The target is the transcriptional repressor DicA from Bacillota, or possibly one domain of it: MTSSIHERIKYLRKNKLKMTQIEFGKQLGSAGSTVVGWEKGDRTPPDATIKLICKEFNVNYAWLKEGLGEMTSEYTDVLIRRLTEEYNLNELDKKIIESYLQLSKEKREVIKEYLQSIFIDKKDD

The starting design is an 86-residue minibinder: NDDAADAAQDAADAPFARDQAARSGMSRAEQYDFSDFLSLYFRYRARRYRRLARRSDGDDYDRYYQTYRRYSRLARILDQLAAELA

Structure prediction before any mutation:
């Protein structure tokens, strides 16, 4: 909320990934000068670039774009990866699980209350 | 140069960087929330596969029943993880 996307990009590149602007750009197919422009606020990266940064560096989209939630989901990525490998999750399950992490706390509680109600309302209650 | 510009920007970014370090990684409460959600989700999916197996026979029954068993085990593991995090 108090940071800009430009500050979040710089934090990600410098503090989390510990990459130079040239190295960061290289992984995105962008010049280092383009990265400088994003970090200085001379330009705002388009949505496609935001999504690419999130994909390449395992960063939450809501965090990068809006500053909401956490920058990374390292615990959840390890957990999802192990569950996928061990239990052969299908793509729909993965998408639903990943989308949950993009929800606000209020929406997460609504989803959990709904799931809980399914177990209470039917045959057992 | 990049080093000089980064040093100047680092001084301006220090409050933000400290805030992000405190918020990086998932808190114990959020780990609990996520594990609890996963347990509920896989219990729901398991229940649906059990119903589907009941309406099936032969190879379809076996396949759906195995999926039910798999998702039920997963839900139990996640429920225990959530209990440890609570």
């Amino acid at each position: 909320m108090t940071s800009s996307i430009h500050e979040r990009i710089k934090y990600l590149r410098k503090n989390k990934l510990k990459m130079t602007q040239i190295e960061f750009g290289k992984q995105l197919g962008s010049a280092g000068s383009t990265v400088v422009g994003w970090e200085k606020g001379d330009r705002t990266p388009p949505d496609a670039t935001i999504k690419l940064i999130c994909k390449e560096f395992n960063v939450n989209y809501a965090w990068l774009k809006e500053g909401l939630g956490e920058m990374t989901s390292e615990y959840t990525d390890v957990l999802i990866r192990r569950l996928t490998e061990e239990y052969n999750l299908n793509e729909l399950d993965k998408k639903i699980i990943e989308s949950y992490l993009q929800l606000s706390k209020e929406k997460r509680e609504v989803i959990k209350e709904y799931l809980q109600s399914i177990f209470i309302d039917k045959k057992d209650d | 140069n990049d080093d000089a510009a980064d040093a100047a920007q680092d001084a301006a970014d220090a409050p933000f960087a400290r805030d992000q370090a405190a918020r990086s990684g998932m808190s114990r409460a959020e780990q609990y929330d996520f594990s609890d959600f996963l347990s509920l989700y896989f219990r729901y999916r398991a229940r649906r596969y059990r119903r589907l197996a009941r309406r099936s026979d032969g190879d379809d029954y076996d396949r759906y029943y195995q999926t039910y068993r798999r998702y039920s085990r997963l839900a139990r593991i996640l429920d225990q993880l959530a209990a440890e995090l609570a």

The site lies mostly on helices in the target's C-terminal half. Target residues L79, L83, Y87, I96, I97, Y100, L115 and F119 form a largely hydrophobic surface, accompanied by the acidic D93 and the basic R108 and K112. All structures and binding outcomes here are computed, and only experiments could confirm them. Each design changes the template, meaning the best design so far, which at first is the starting sequence.

## Design 1: L40G

Binder L40, in helix 2, rests against target K112, L115, Q116 and F119. Replacing it with glycine is predicted to be very harmful, and the binder can no longer be placed reliably. Glycine removes the whole side chain and favors helices poorly, so both the interface and the helix probably suffer.

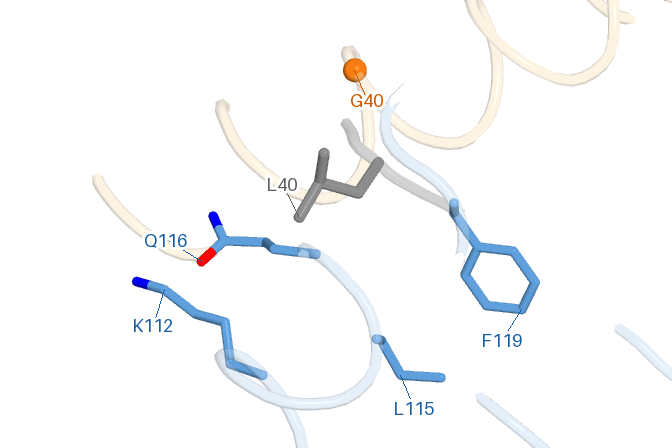
L40G is shown with the old side chain in gray, the new residue in orange, and target K112, L115, Q116 and F119 in blue. Only one of the repeated predictions is pictured each time, with dashes for its possible hydrogen bonds; only those that persist from model to model count as bonds in the text.

## Design 2: F37I

Isoleucine replaces binder F37, whose ring extends from helix 2 to meet target Y100, I111, K112 and L115. The design comes out far behind in the prediction, with no dependable model of the complex. Hydrophobicity alone seems insufficient: a shorter, β-branched side chain probably cannot fill the space the ring occupies.

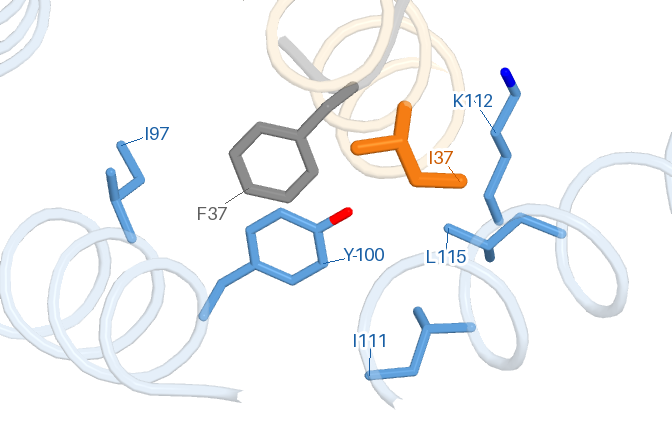
F37I is shown among target I97, Y100, I111, K112 and L115.

## Design 3: R54W

Farther along helix 2, binder R54 has no consistent contact with the target. Tryptophan here is predicted to be harmless but no improvement, so it is not kept. The new ring also finds no lasting partner, which may explain the tie. The binder shifts, separating its L38 from target L79 and breaking the hydrogen bond from its R47 to the target I118 backbone.

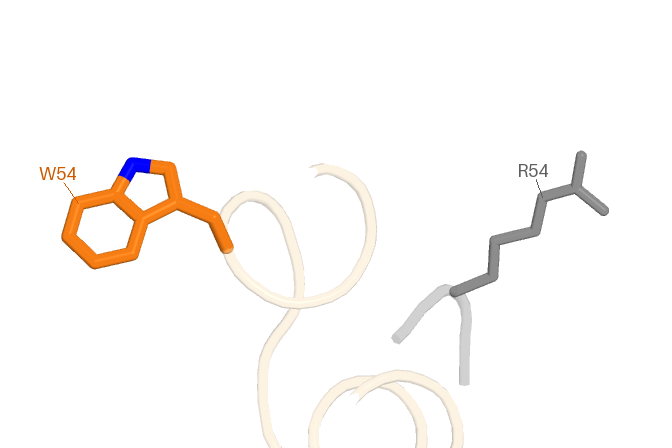
R54W is shown with the old binder laid onto the new pose and no target residue near enough to draw.

## Design 4: L40E

This change puts glutamate in place of binder L40, next to target K112, L115, Q116 and F119. The result is a large predicted loss, and the binding arrangement becomes uncertain. Although glutamate could in principle pair with target K112, burying a charge against leucine and phenylalanine is likely costly. Together with L40G, this suggests a need for nonpolar bulk.

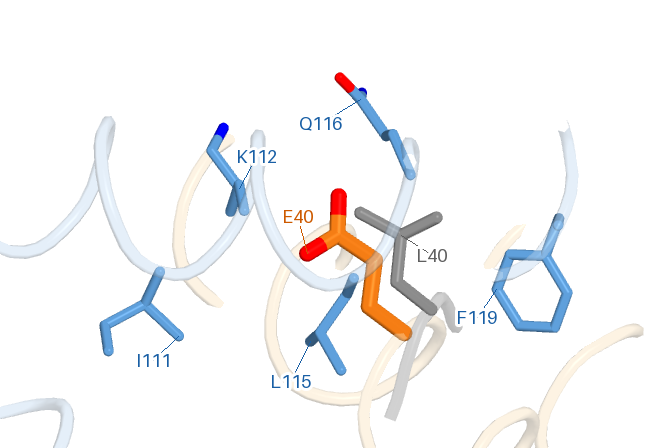
L40E is laid onto the earlier pose, beside target I111, K112, L115, Q116 and F119.

## Design 5: Q9A

Binder Q9, a helix 1 residue with no regular target partner, becomes alanine. The design comes out level in the prediction, and the template keeps glutamine. In a shifted pose, the alanine grazes target K10 while binder L78 leaves target L79. The glutamine apparently contributes little in this template.

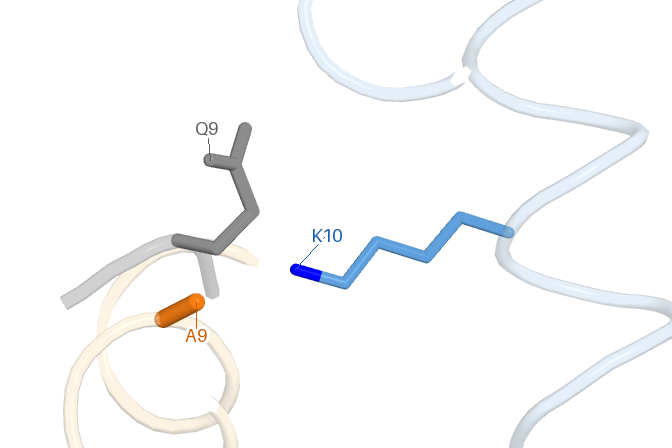
Q9A is shown near target K10.

## Design 6: F37H

Histidine takes the place of binder F37 among target Y100, I111, K112 and L115. The change is computed to be strongly unfavorable and leaves no trustworthy pose to inspect. Histidine is aromatic, but smaller and more polar than phenylalanine. Read alongside F37I, it suggests that this position needs size and hydrophobicity together.

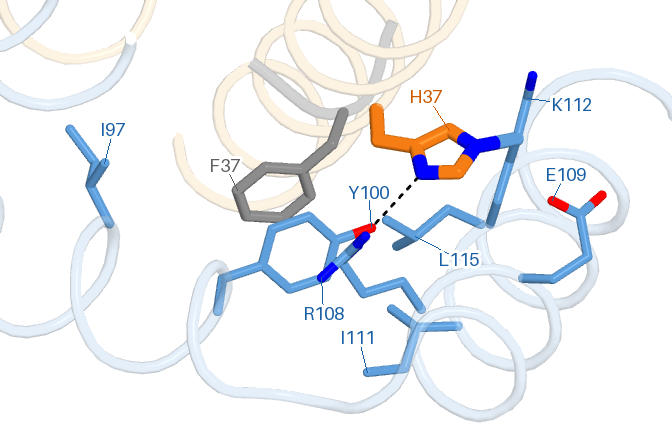
F37H is shown with nearby target residues, including Y100, I111, K112 and L115.

## Design 7: D33R

Binder D33, in helix 2, lies against target Y100, hydrogen-bonds to it, and forms salt bridges with target R108 and K112. Switching to arginine is predicted to diminish binding. The arginine holds no stable contact, and binder F37 loses target I111 and K112. A positive charge probably suits this basic patch poorly, and new salt bridges elsewhere, from binder D13 and R50 to target K10 and D125 respectively, do not appear to compensate.

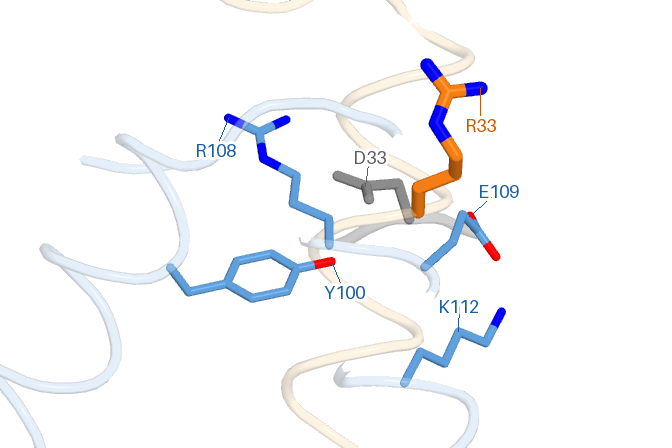
D33R is shown with target Y100, R108, E109 and K112.

## Design 8: F16Y

Tyrosine adds a hydroxyl to binder F16, a helix 1 residue that does not consistently reach the target in this template. The effect is computed to be neutral, and the starting design remains the template. Although the pose moves, the tyrosine also stays unengaged, so its hydroxyl presumably has nothing to add.

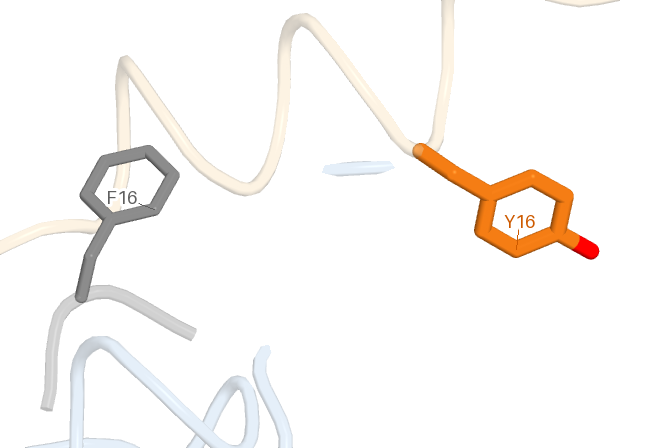
F16Y is shown with the old binder superimposed on the new pose and no target residue within drawing range.

## Design 9: L78F

In helix 3, binder L78 touches target L79. Changing it to phenylalanine is predicted to boost binding greatly. The ring reaches target L83 as well as L79, and the binder settles into a different position. Binder F34, Y71 and R73 gain packing against target Y75, D93 and Y87 respectively, while binder L38 loses target L79. The larger ring probably covers the leucine patch more fully, though the repositioning may contribute too. L78F is carried forward in the new template.

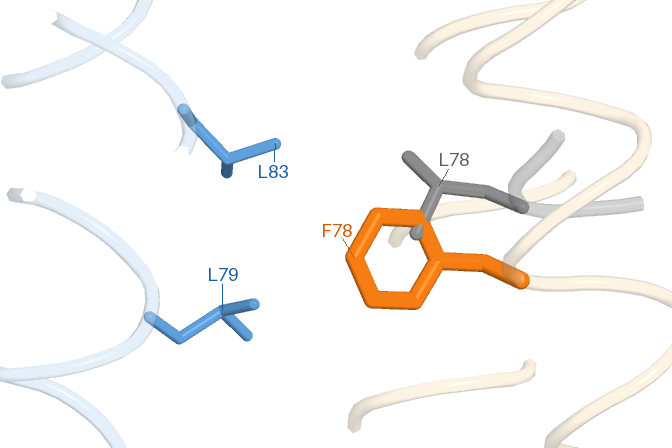
L78F is shown against target L79 and L83.

## Design 10: Y41T

Threonine replaces binder Y41, which in the L78F template extends from helix 2 to touch target D93 and I96 and hydrogen-bond to D93. This design comes out behind in the prediction. Threonine only brushes target I96 and L115, and binder F42 and Y44 lose their respective contacts with target I97 and L115. A hydroxyl remains, but its side chain is probably too short to reach the aspartate or replace the ring's packing.

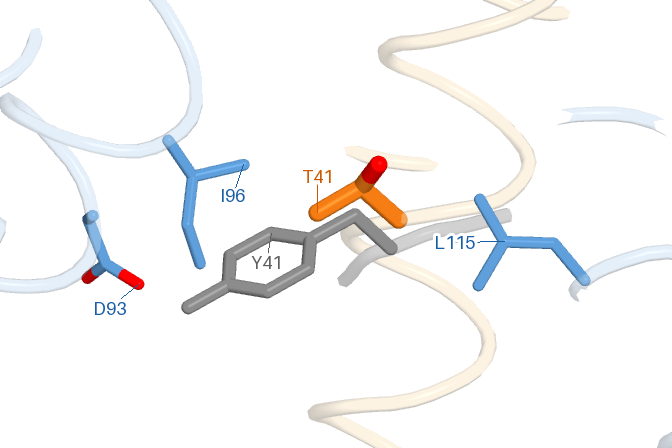
Y41T is shown with target D93, I96 and L115.

## Design 11: D33Y

Binder D33, still paired with target Y100, R108 and K112, becomes tyrosine. The change is predicted to be harmless, with no gain to carry forward. Tyrosine keeps none of the aspartate's interactions, and binder F37 parts from target I111 and K112. Meanwhile, binder F16, Q20 and R23 pick up target Y87, L79 and V78 respectively. These helix 1 contacts may offset the losses, since the local contacts do not explain the tie.

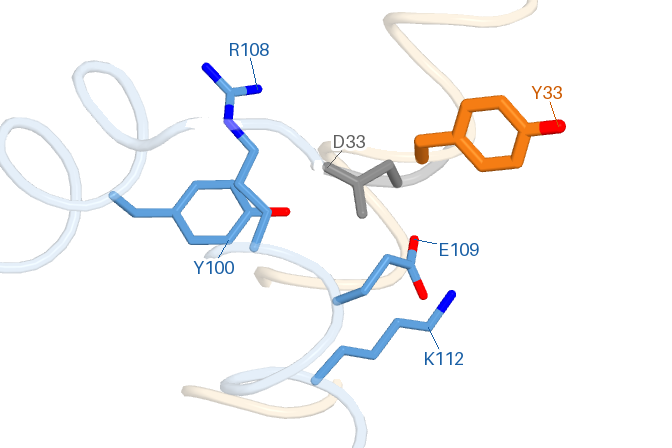
D33Y is shown beside target Y100, R108, E109 and K112.

## Design 12: D33Q

Glutamine substitutes a neutral amide for the charge that binder D33 presents to target Y100, R108 and K112. A predicted loss follows. The glutamine hydrogen-bonds to target K112, but the salt bridges and the bond to target Y100 are gone. A neutral hydrogen bond is probably an incomplete replacement for that network.

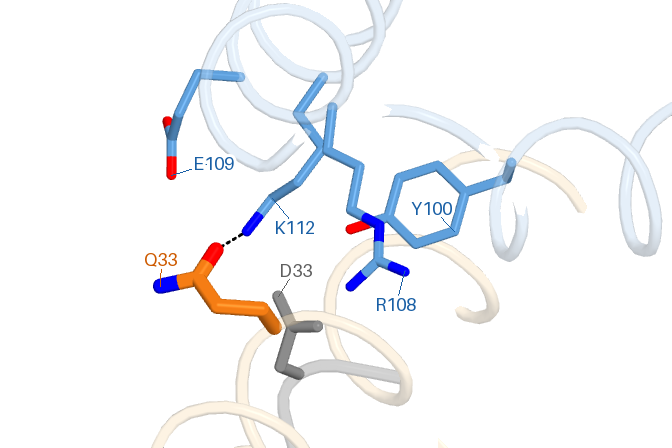
D33Q is shown near target Y100, R108, E109 and K112.

## Design 13: D33W

Here tryptophan replaces binder D33, the partner of target Y100, R108 and K112. It is computed to be unfavorable. The indole leans on target K112 without restoring the polar interactions, while binder F34 loses target Y100 and binder F37 loses target I111 and K112. Its bulk may disturb these neighbors by more than new contacts from binder F16 and I77 to target Y87 can repay.

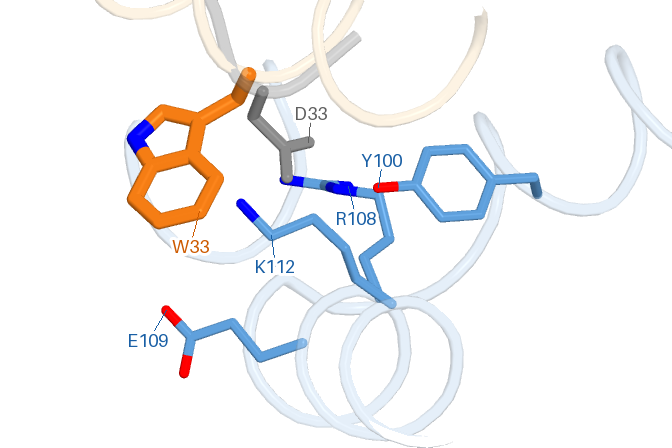
D33W is shown alongside target Y100, R108, E109 and K112.

## Design 14: D33I

This design exchanges binder D33 for isoleucine, facing target Y100, R108 and K112. It falls far behind the template in the prediction, and no reliable bound arrangement emerges. Isoleucine's side chain offers neither charge nor hydrogen bonding, and its branching may fit badly. Without contacts to examine, the reason it fares worse than the other replacements remains uncertain.

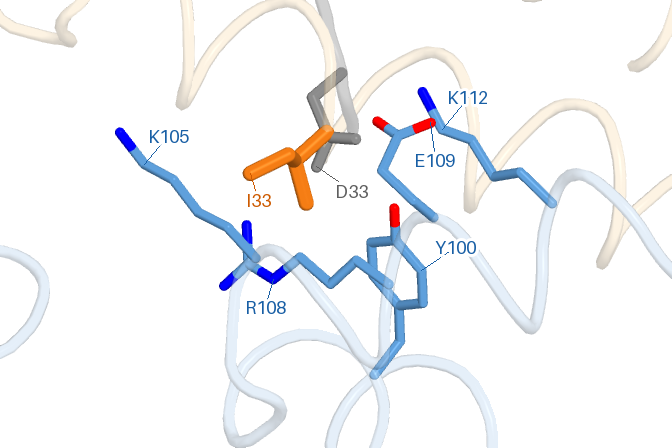
D33I is laid onto the earlier pose, with target Y100, K105, R108, E109 and K112.

## Design 15: D13M

Binder D13, in helix 1, has no persistent target contact in the template. Methionine at this position is predicted to be helpful. It lies against target R82, L83 and Y87, adjoining the patch covered by binder F78. Binder Q9 now touches target Y87 and hydrogen-bonds to the target E86 backbone, and binder D10 hydrogen-bonds to target Y87. In exchange, binder R73 releases target Y87 and binder F34 leaves target Y75. A flexible nonpolar side chain probably lets helix 1 settle onto a surface that aspartate suits poorly. D13M joins L78F in the template.

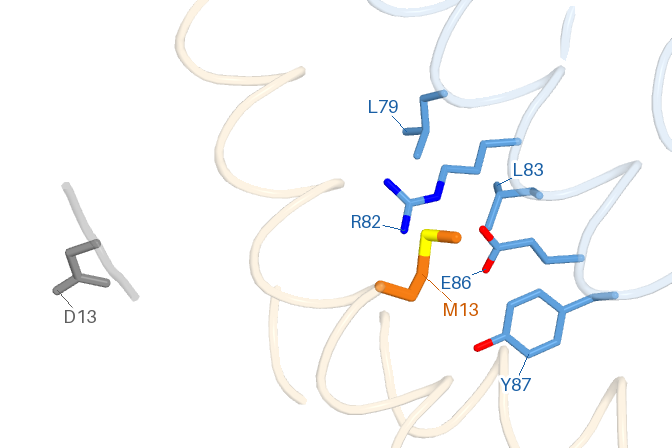
D13M is shown with the old binder laid onto the new pose, near target L79, R82, L83, E86 and Y87.

## Design 16: F34R

Arginine replaces binder F34, a helix 2 residue nestled against target I97, Y100 and L101. The change is predicted to diminish binding and is not kept. Arginine hydrogen-bonds to target T76 and still touches target L101, but gives up I97 and Y100. The lost hydrophobic packing probably outweighs both that bond and a new salt bridge between binder E30 and target R108.

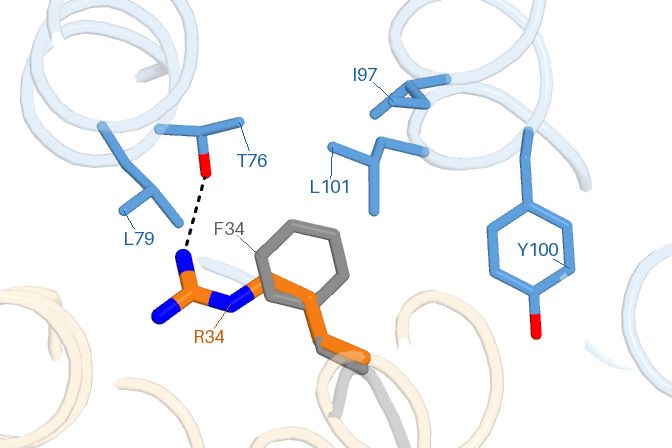
F34R is shown with target T76, L79, I97, Y100 and L101.

## The best design and what the target favors

The best design combines L78F and D13M. It comes out far ahead of the start in the prediction, and its interface is modelled with confidence.

Its sequence is: NDDAADAAQDAAMAPFARDQAARSGMSRAEQYDFSDFLSLYFRYRARRYRRLARRSDGDDYDRYYQTYRRYSRLARIFDQLAAELA

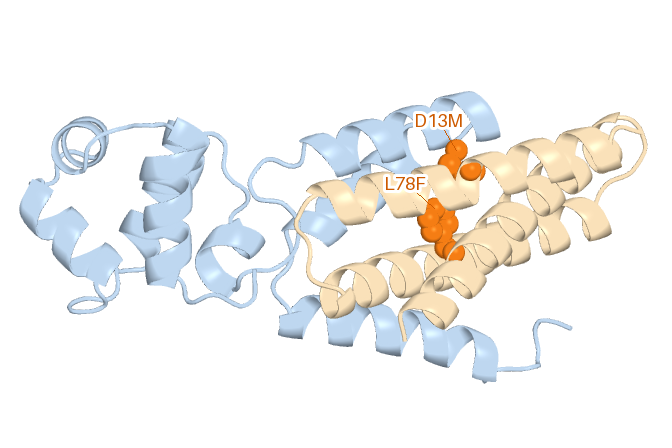
The whole final complex is shown with the target in pale blue, the binder in pale orange, and the side chains changed by D13M and L78F as orange spheres.

The predictions favor a binder whose helix 2 lays large hydrophobic side chains along the target surface from I96 to F119. Phenylalanine is preferred at binder positions 34 and 37, and leucine at 40. Position 41 favors tyrosine, which combines ring packing with a hydrogen bond to target D93. At binder position 33, aspartate complements target Y100, R108 and K112. Of the replacements tried, only tyrosine matches it, possibly through contacts elsewhere.

The predicted gains lie around target L79, L83 and Y87, where the binder benefits from an aromatic ring at position 78 and a flexible nonpolar side chain at 13. Changes at binder positions 9, 16 and 54 that make no firm new contact leave predicted binding about the same, although Q9 and F16 both join the final interface and may be less tolerant there. The predictions favor keeping helix 2's contact face intact, and so avoiding smaller side chains at 37 and 41, glycine or glutamate at 40, arginine at 34, and arginine, glutamine, tryptophan or especially isoleucine at 33.